Tuning a helical minibinder against an Aha1-like domain

The starting design was an 80-residue minibinder, modelled with two helices lying against its target and a flexible, phenylalanine-tipped tail reaching a neighboring patch. The target was the Activator of Hsp90 ATPase homologue 1/2-like C-terminal domain-containing protein from Flavobacteriaceae. All structures and outcomes here were computed, not measured, and real binding may differ.

Target sequence: MKSVFWKIHLKSSPEVVFGFLSTASGREKFWAEKAPEIDGIILFSFPNRESYEGKILESNTNRVFCLDYFNSKVMFSLEPSKNNGTDLTLTNEGVPEDEFLEVYSGWVSVLMNLKAAADFQIDLRNHDPDKTWNEKYIDN

Starting binder sequence: FFFFRRRKKKDDDDDDDDKKDKKKKDDKKDNKKEFKKEMKASLQEALKRIQREFKDLDSSEVREFMEQLLLKIEYLEQNF

Predicted structure:
């Protein structure tokens, strides 16, 4: 089992960034087609109709958002940064070694989507159910 | 497994092609320039770290992945 670790600077405040993580409307702008929360479980639906039910493990307003995600642990840690921005740390623990390259690289795509959405109100995703990550399309 | 993302596309008029408002045009021009700069910088740093993490493997697929995302960023910058 391996851990993924990424950092990214966001011009958006911790409050705005936490809203992208902790609300359905926020998650749906960068992470999934649908992502409502019911009883502390996020119901992810992706463009190719794959889904996952991820339990929220920690939600510390404006500081930490942590969940079960495909049988691994994902934690977003938010630190205030200069000019009212955010330094975000992503940690994904419990990644099988034979999936590590895909997961490590795929988080870059998700984090770029987050930065585009939060800082620039731009959606990088193609939204085509036939052009998804499983088919090697980096932008869905 | 993992990174299947999809946005519902209901209308095309807000994100892609609408450049008729002069004040929005000025703000969008500045946002577009900053977008390219910021996204490219972040992507180049990610590429550097991926290459370091996988220096013992042929990382051509990983490098191609990152270059495709960079090209997408440049395409969107030119077309919004």
């Amino acid at each position: 089992m391996k851990s993924v670790f990424w950092k990214i600077h966001l011009k958006s405040s911790p409050e705005v960034v936490f809203g992208f993580l902790s609300t359905a409307s926020g998650r749906e702008k960068f992470w999934a087609e649908k992502a409502p929360e019911i009883d502390g479980i996020i119901l992810f639906s992706f463009p190719n109709r794959e889904s996952y039910e991820g339990k929220i493990l920690e939600s510390n307003t404006n500081r930490v958002f942590c969940l079960d995600y495909f049988n691994s642990k994902v934690m977003f840690s938010l630190e205030p940064s200069k000019n009212n921005g955010t330094d975000l740390t992503l940690t994904n623990e419990g990644v099988p070694e034979d999936e590590f390259l895909e997961v490590y690289s795929g988080w870059v795509s998700v984090l770029m989507n987050l930065k585009a959405a939060a800082d620039f109100q731009i959606d990088l995703r193609n939204h085509d159910p036939d052009k998804t990550w499983n088919e090697k399309y980096i932008d869905n | 497994f993992f990174f299947f993302r999809r946005r519902k596309k209901k209308d095309d008029d807000d994100d892609d092609d609408d450049k008729k408002d002069k004040k929005k045009k000025d703000d969008k021009k500045d946002n577009k320039k900053e977008f390219k700069k910021e996204m490219k910088a972040s992507l180049q740093e990610a590429l550097k770290r991926i290459q370091r993490e996988f220096k013992d493997l042929d990382s051509s697929e990983v490098r191609e992945f990152m270059e495709q995302l960079l090209l997408k960023i440049e395409y969107l910058e030119q077309n919004f």

On the binder's first helix, Phe35, Met39 and Leu43 covered a nonpolar stretch of the target running from Leu124 and Phe120 to Met112. Farther along, binder Ile50 and Phe54 met target Tyr104, while at the near end binder Glu34 and Glu38 paired with target Lys11 and Lys115. The second helix brought Phe65, Gln68 and Leu69 against target Ile138. Each mutation was made in the best design so far, called the template, and judged against it.

The first design carried F3S, in the binder's tail, and the calculation was indifferent to it. Phe3 had rested against target Tyr69, Val103, Gly106 and Trp107, whereas serine only grazed Glu102 and Asn134, and the binder settled somewhat differently. Losing an aromatic ring at no clear cost suggested that this part of the tail was not a firm anchor. The template was unchanged.

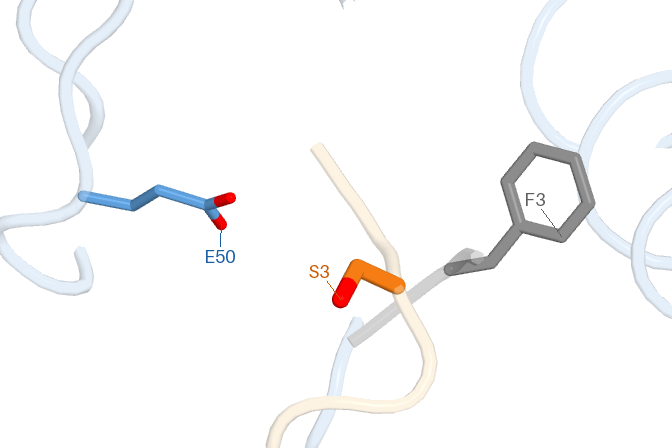
F3S near target Glu50, with the old binder overlaid on the new pose, the old side chain in gray, the new one in orange and target residues in blue. Here and below, any dashes link polar atoms that lie close in one sampled model; the discussion ignores those that don't recur across predictions.

L69E, on the second helix, was disfavored by the calculation. Leu69 had lain against target Ile138, but with glutamate there the binder could not be placed reliably. A carboxylate is costly to strip of water, and probably suited this largely nonpolar spot poorly.

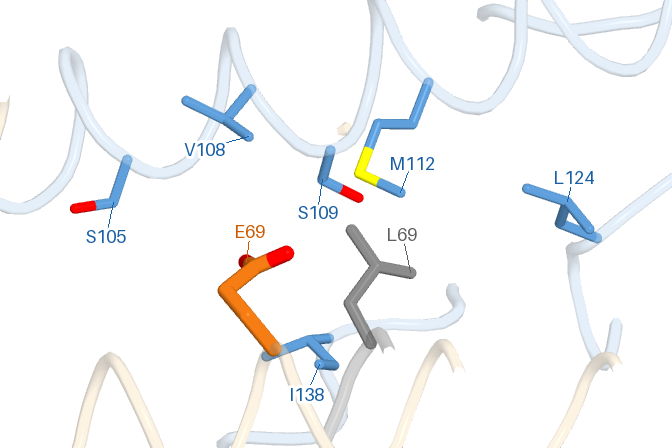
L69E with target Ser109, Met112 and Ile138 among the surrounding residues.

The neighboring mutation Q68E was expected to hurt. Gln68 had also touched target Ile138, and the glutamate design yielded no dependable complex. The two side chains are nearly the same size, so the added charge was the likely cause, even with target Lys136 nearby.

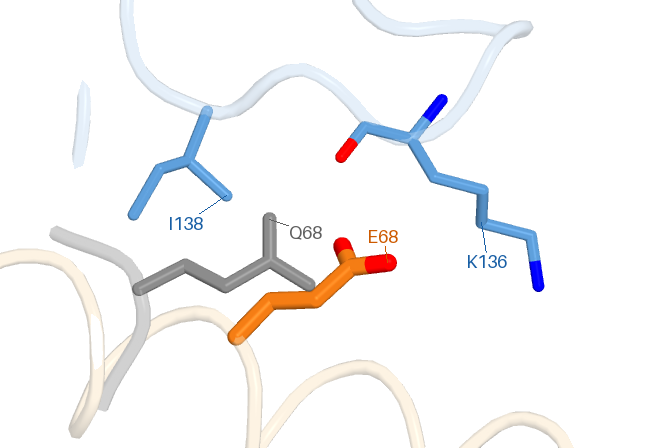
Q68E beside target Lys136 and Ile138.

On the first helix, E38H was disfavored. Glu38 had formed a salt bridge with target Lys115 and leaned against Phe120. The histidine design had no trustworthy placement, so its contacts could not be read, but a mostly neutral ring would be a poor substitute for an acid beside a lysine.

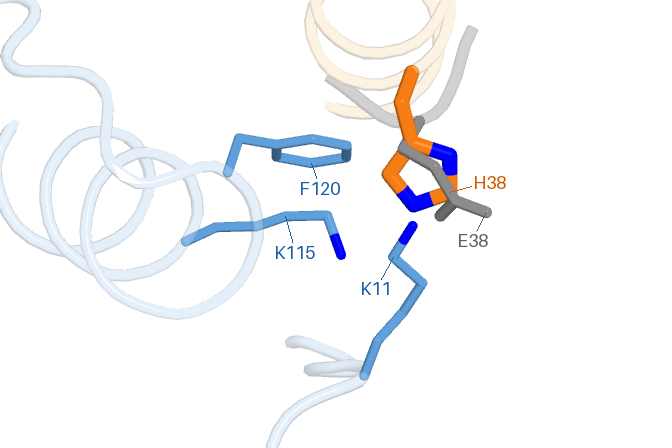
E38H with target Lys11, Lys115 and Phe120.

The calculation favored F65R, on the second helix. Phe65 had touched target Ser105, Ser109, Trp133 and Ile138. Arginine kept the contact with Trp133 and formed a salt bridge to Glu102, although it also came near the positive charge of Lys136. The binder moved, giving its Glu38 a further salt bridge to target Lys11 and drawing its Gln68 off Ile138. Arginine can lie along an aromatic ring while its tip reaches an acid, which plausibly suited this mixed surface. The design became the template.

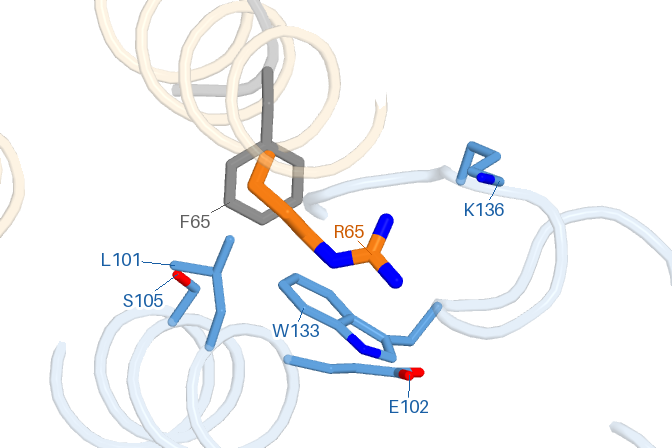
F65R with target Glu102, Trp133 and Lys136, the old binder superimposed on the new pose.

M39P, within the first helix, was expected to hurt badly. Met39 had spread across target Met112, Lys115 and Ala116, and with proline no credible binding arrangement emerged. Proline lacks both methionine's reach and the backbone NH needed for helical hydrogen bonding, so it probably spoiled the packing and the helix together.

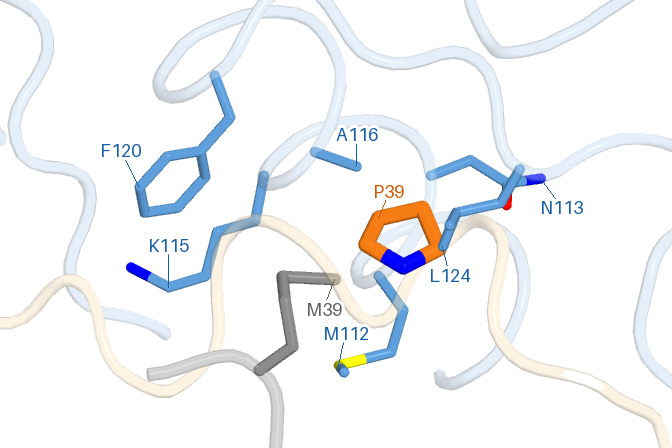
M39P near target Met112, Lys115 and Ala116, with the variant laid onto the earlier design's pose.

K72L, on the second helix, was disfavored by the calculation. In the template Lys72 touched target Ile138, and leucine did too, but the binder shifted and its Leu69 lost contact with that residue. New contacts elsewhere, including a salt bridge from binder Arg5 to target Glu50, did not compensate. In the starting design Lys72 had bonded to target Asp139 and the backbone of Leu124, so the site may prefer a long, positive hydrogen-bond donor.

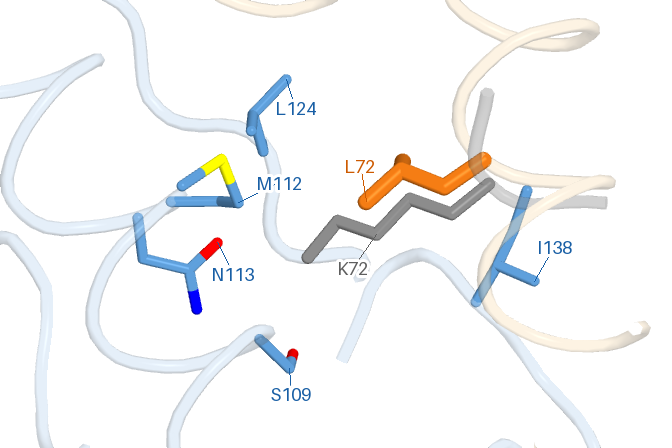
K72L with target Met112, Leu124 and Ile138.

S42F, on the first helix, was expected to help. The small Ser42 had reached only target Met112, while phenylalanine extended to Ile8 and Leu111 as well. Binder Phe35 also regained its contact with target Leu124. The ring apparently filled a hydrophobic recess that serine had left vacant. This design, holding both F65R and S42F, became the template.

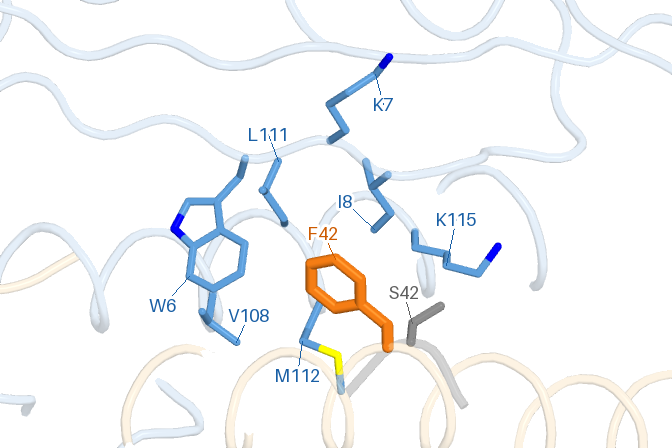
S42F with target Ile8, Leu111 and Met112 among its neighbors.

The calculation disfavored F35A, earlier in the same helix. Phe35 had spanned target Ala116, Phe120, Ile122 and Leu124, and alanine retained only Phe120. Alanine is an excellent helix former, so the penalty most likely came from uncovering this broad nonpolar patch.

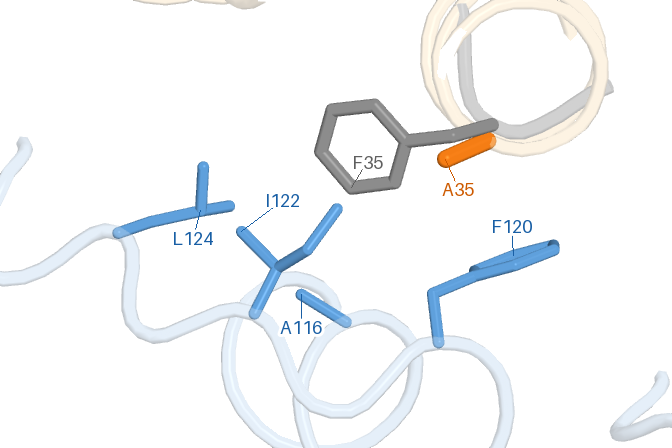
F35A facing target Ala116, Phe120, Ile122 and Leu124.

L43M, also on the first helix, was expected to hurt. Leu43 had sat against target Met112, and methionine kept that contact while adding Val108. The contacts therefore did not explain the result, although a more flexible side chain does give up more freedom when it is buried.

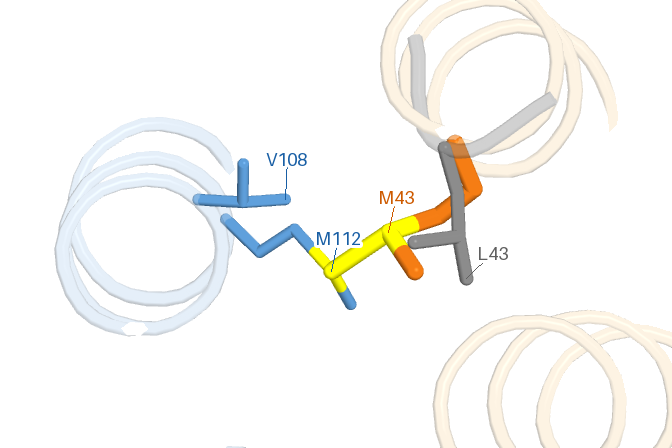
L43M beside target Val108 and Met112.

At the same position, L43I was disfavored. Isoleucine touched target Met112 just as leucine had, with small rearrangements elsewhere: target Ser105, for example, lost binder Ile50 and gained Val62. Isoleucine branches next to the backbone and is less comfortable in a helix. Taken with the methionine result, this suggested that leucine's particular shape mattered, beyond its being hydrophobic.

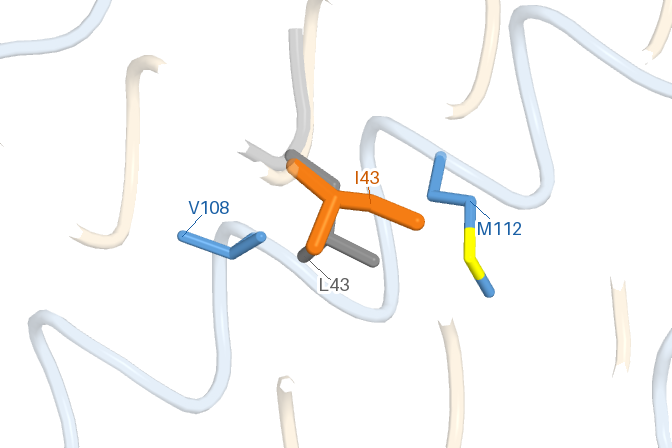
L43I with target Val108 and Met112.

L69K, on the second helix, was strongly disfavored by the calculation. Leu69 only brushed target Ile138 in this template, whereas lysine lay against Met112 and Ile138 and hydrogen-bonded to Ser109 and the Ile138 backbone. Binder Glu38 meanwhile lost its contact with target Phe120. The richer local contacts were misleading, probably because they could not repay the cost of burying a charge. Both signs of charge had now fared poorly here.

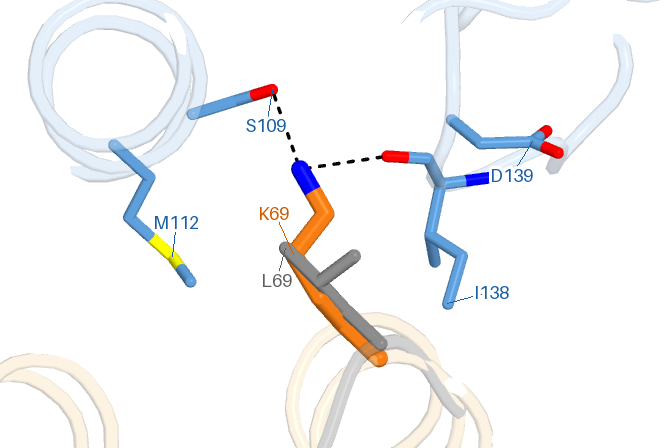
L69K with target Ser109, Met112, Ile138 and Asp139.

D12E, in the binder's flexible tail, made no appreciable difference to the prediction. Neither aspartate nor glutamate held a lasting contact with the target, as might be expected for an exposed residue that kept its charge. A few contacts appeared elsewhere, including binder Gln68 with target Trp133, but brought no clear gain, and the template was retained.

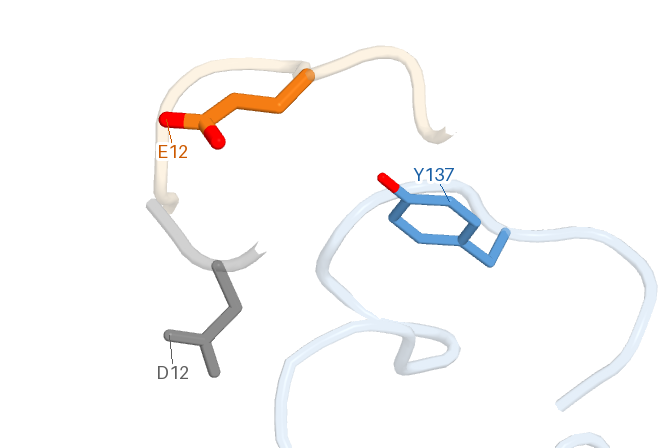
D12E near target Tyr137, with the old binder overlaid on the new pose.

M39I, on the first helix, was expected to hurt. Isoleucine preserved methionine's contacts with target Met112 and Lys115 but no longer reached Ala116. As with proline, a shorter and stiffer residue seemed unable to replace the long, unbranched chain that lay along the target's helix.

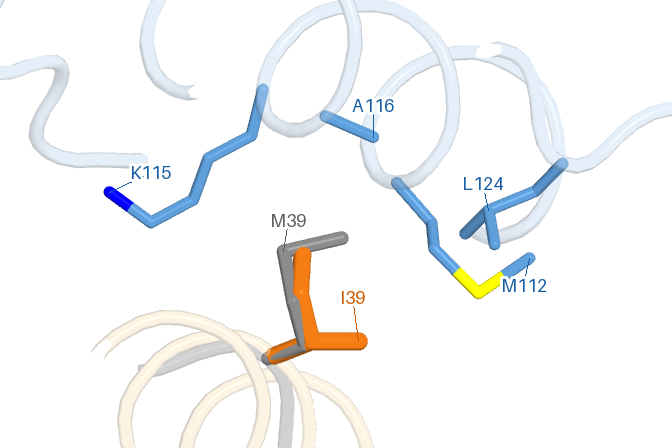
M39I with target Met112, Lys115 and Ala116.

Q68A, on the second helix, was favored by the calculation. Gln68 had no persistent partner in the template, and alanine only skimmed target Lys136 and Ile138. The binder repositioned, bringing its Lys72 against target Asp139 and taking its Phe80 away from Ile122 and Leu124. Alanine's own contacts were too light to explain the gain. A small, helix-favoring residue may have let the helix seat better than a longer polar one, which would also fit the result with glutamate. The design became the template, adding Q68A to F65R and S42F.

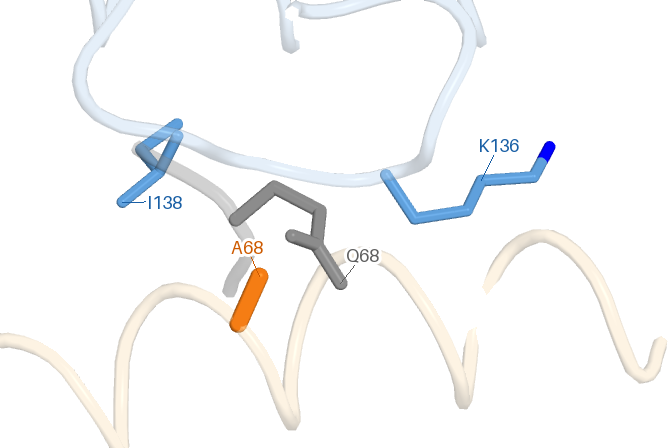
Q68A beside target Lys136 and Ile138, the old binder superimposed on the new pose.

Next to it, L69H was expected to hurt severely. Leucine had rested against target Ile138, and histidine added contact with Met112 and a hydrogen bond to Ser109. The binder shifted, however, losing the salt bridge from its Glu64 to target Lys136 and the contact of its Lys72 with Met112. Acidic, basic and now mostly neutral polar replacements had all been disfavored, suggesting that this site tolerated polar groups poorly even when they found a bonding partner.

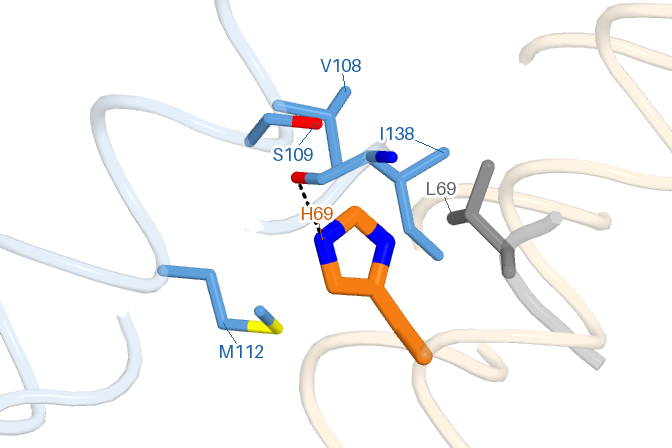
L69H with target Val108, Ser109, Met112 and Ile138.

The best design overall carried S42F, F65R and Q68A. The calculation favored it over the starting design by a wide margin and modelled its interface with confidence.

Final binder sequence: FFFFRRRKKKDDDDDDDDKKDKKKKDDKKDNKKEFKKEMKAFLQEALKRIQREFKDLDSSEVRERMEALLLKIEYLEQNF

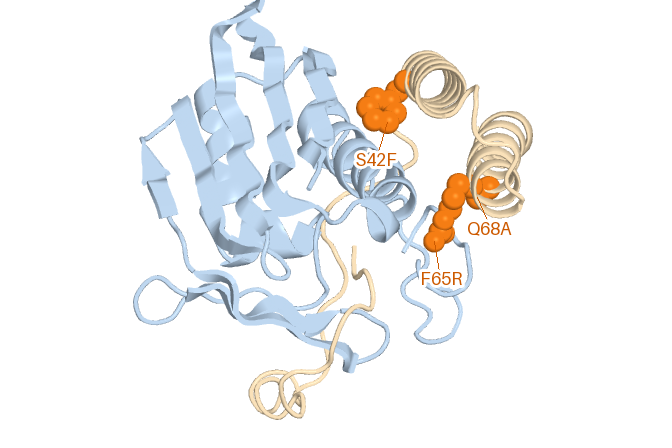
The whole final complex, with the target in pale blue, the binder in pale orange and the side chains that differ from the start as orange spheres.

For this target, the predictions favored a hydrophobic first-helix face with closely matched shapes. That meant a large aromatic residue at binder position 35 over target Phe120, Ile122 and Leu124, methionine at 39 along Met112 to Ala116, phenylalanine at 42 toward Ile8 and Leu111, and leucine at 43 against Met112. Binder Ile50 and Phe54 continued this face toward target Tyr104, though they were never varied.

Around that core, the predictions favored an acid at binder position 38 for target Lys11 and Lys115, arginine at 65 for Glu102 and Trp133, and lysine at 72 for Asp139 and the Leu124 backbone. Near target Ile138, they preferred a small alanine at binder position 68 and a nonpolar leucine at 69, while tail positions 3 and 12 tolerated the substitutions tried. The changes predicted to be worth avoiding were proline within the first helix, trimming position 35, exchanging the residues at 39 and 43 for similar hydrophobic ones, removing the charge at 38 or 72, an acid at 68, and polar or charged side chains at 69, however many new contacts they appeared to make.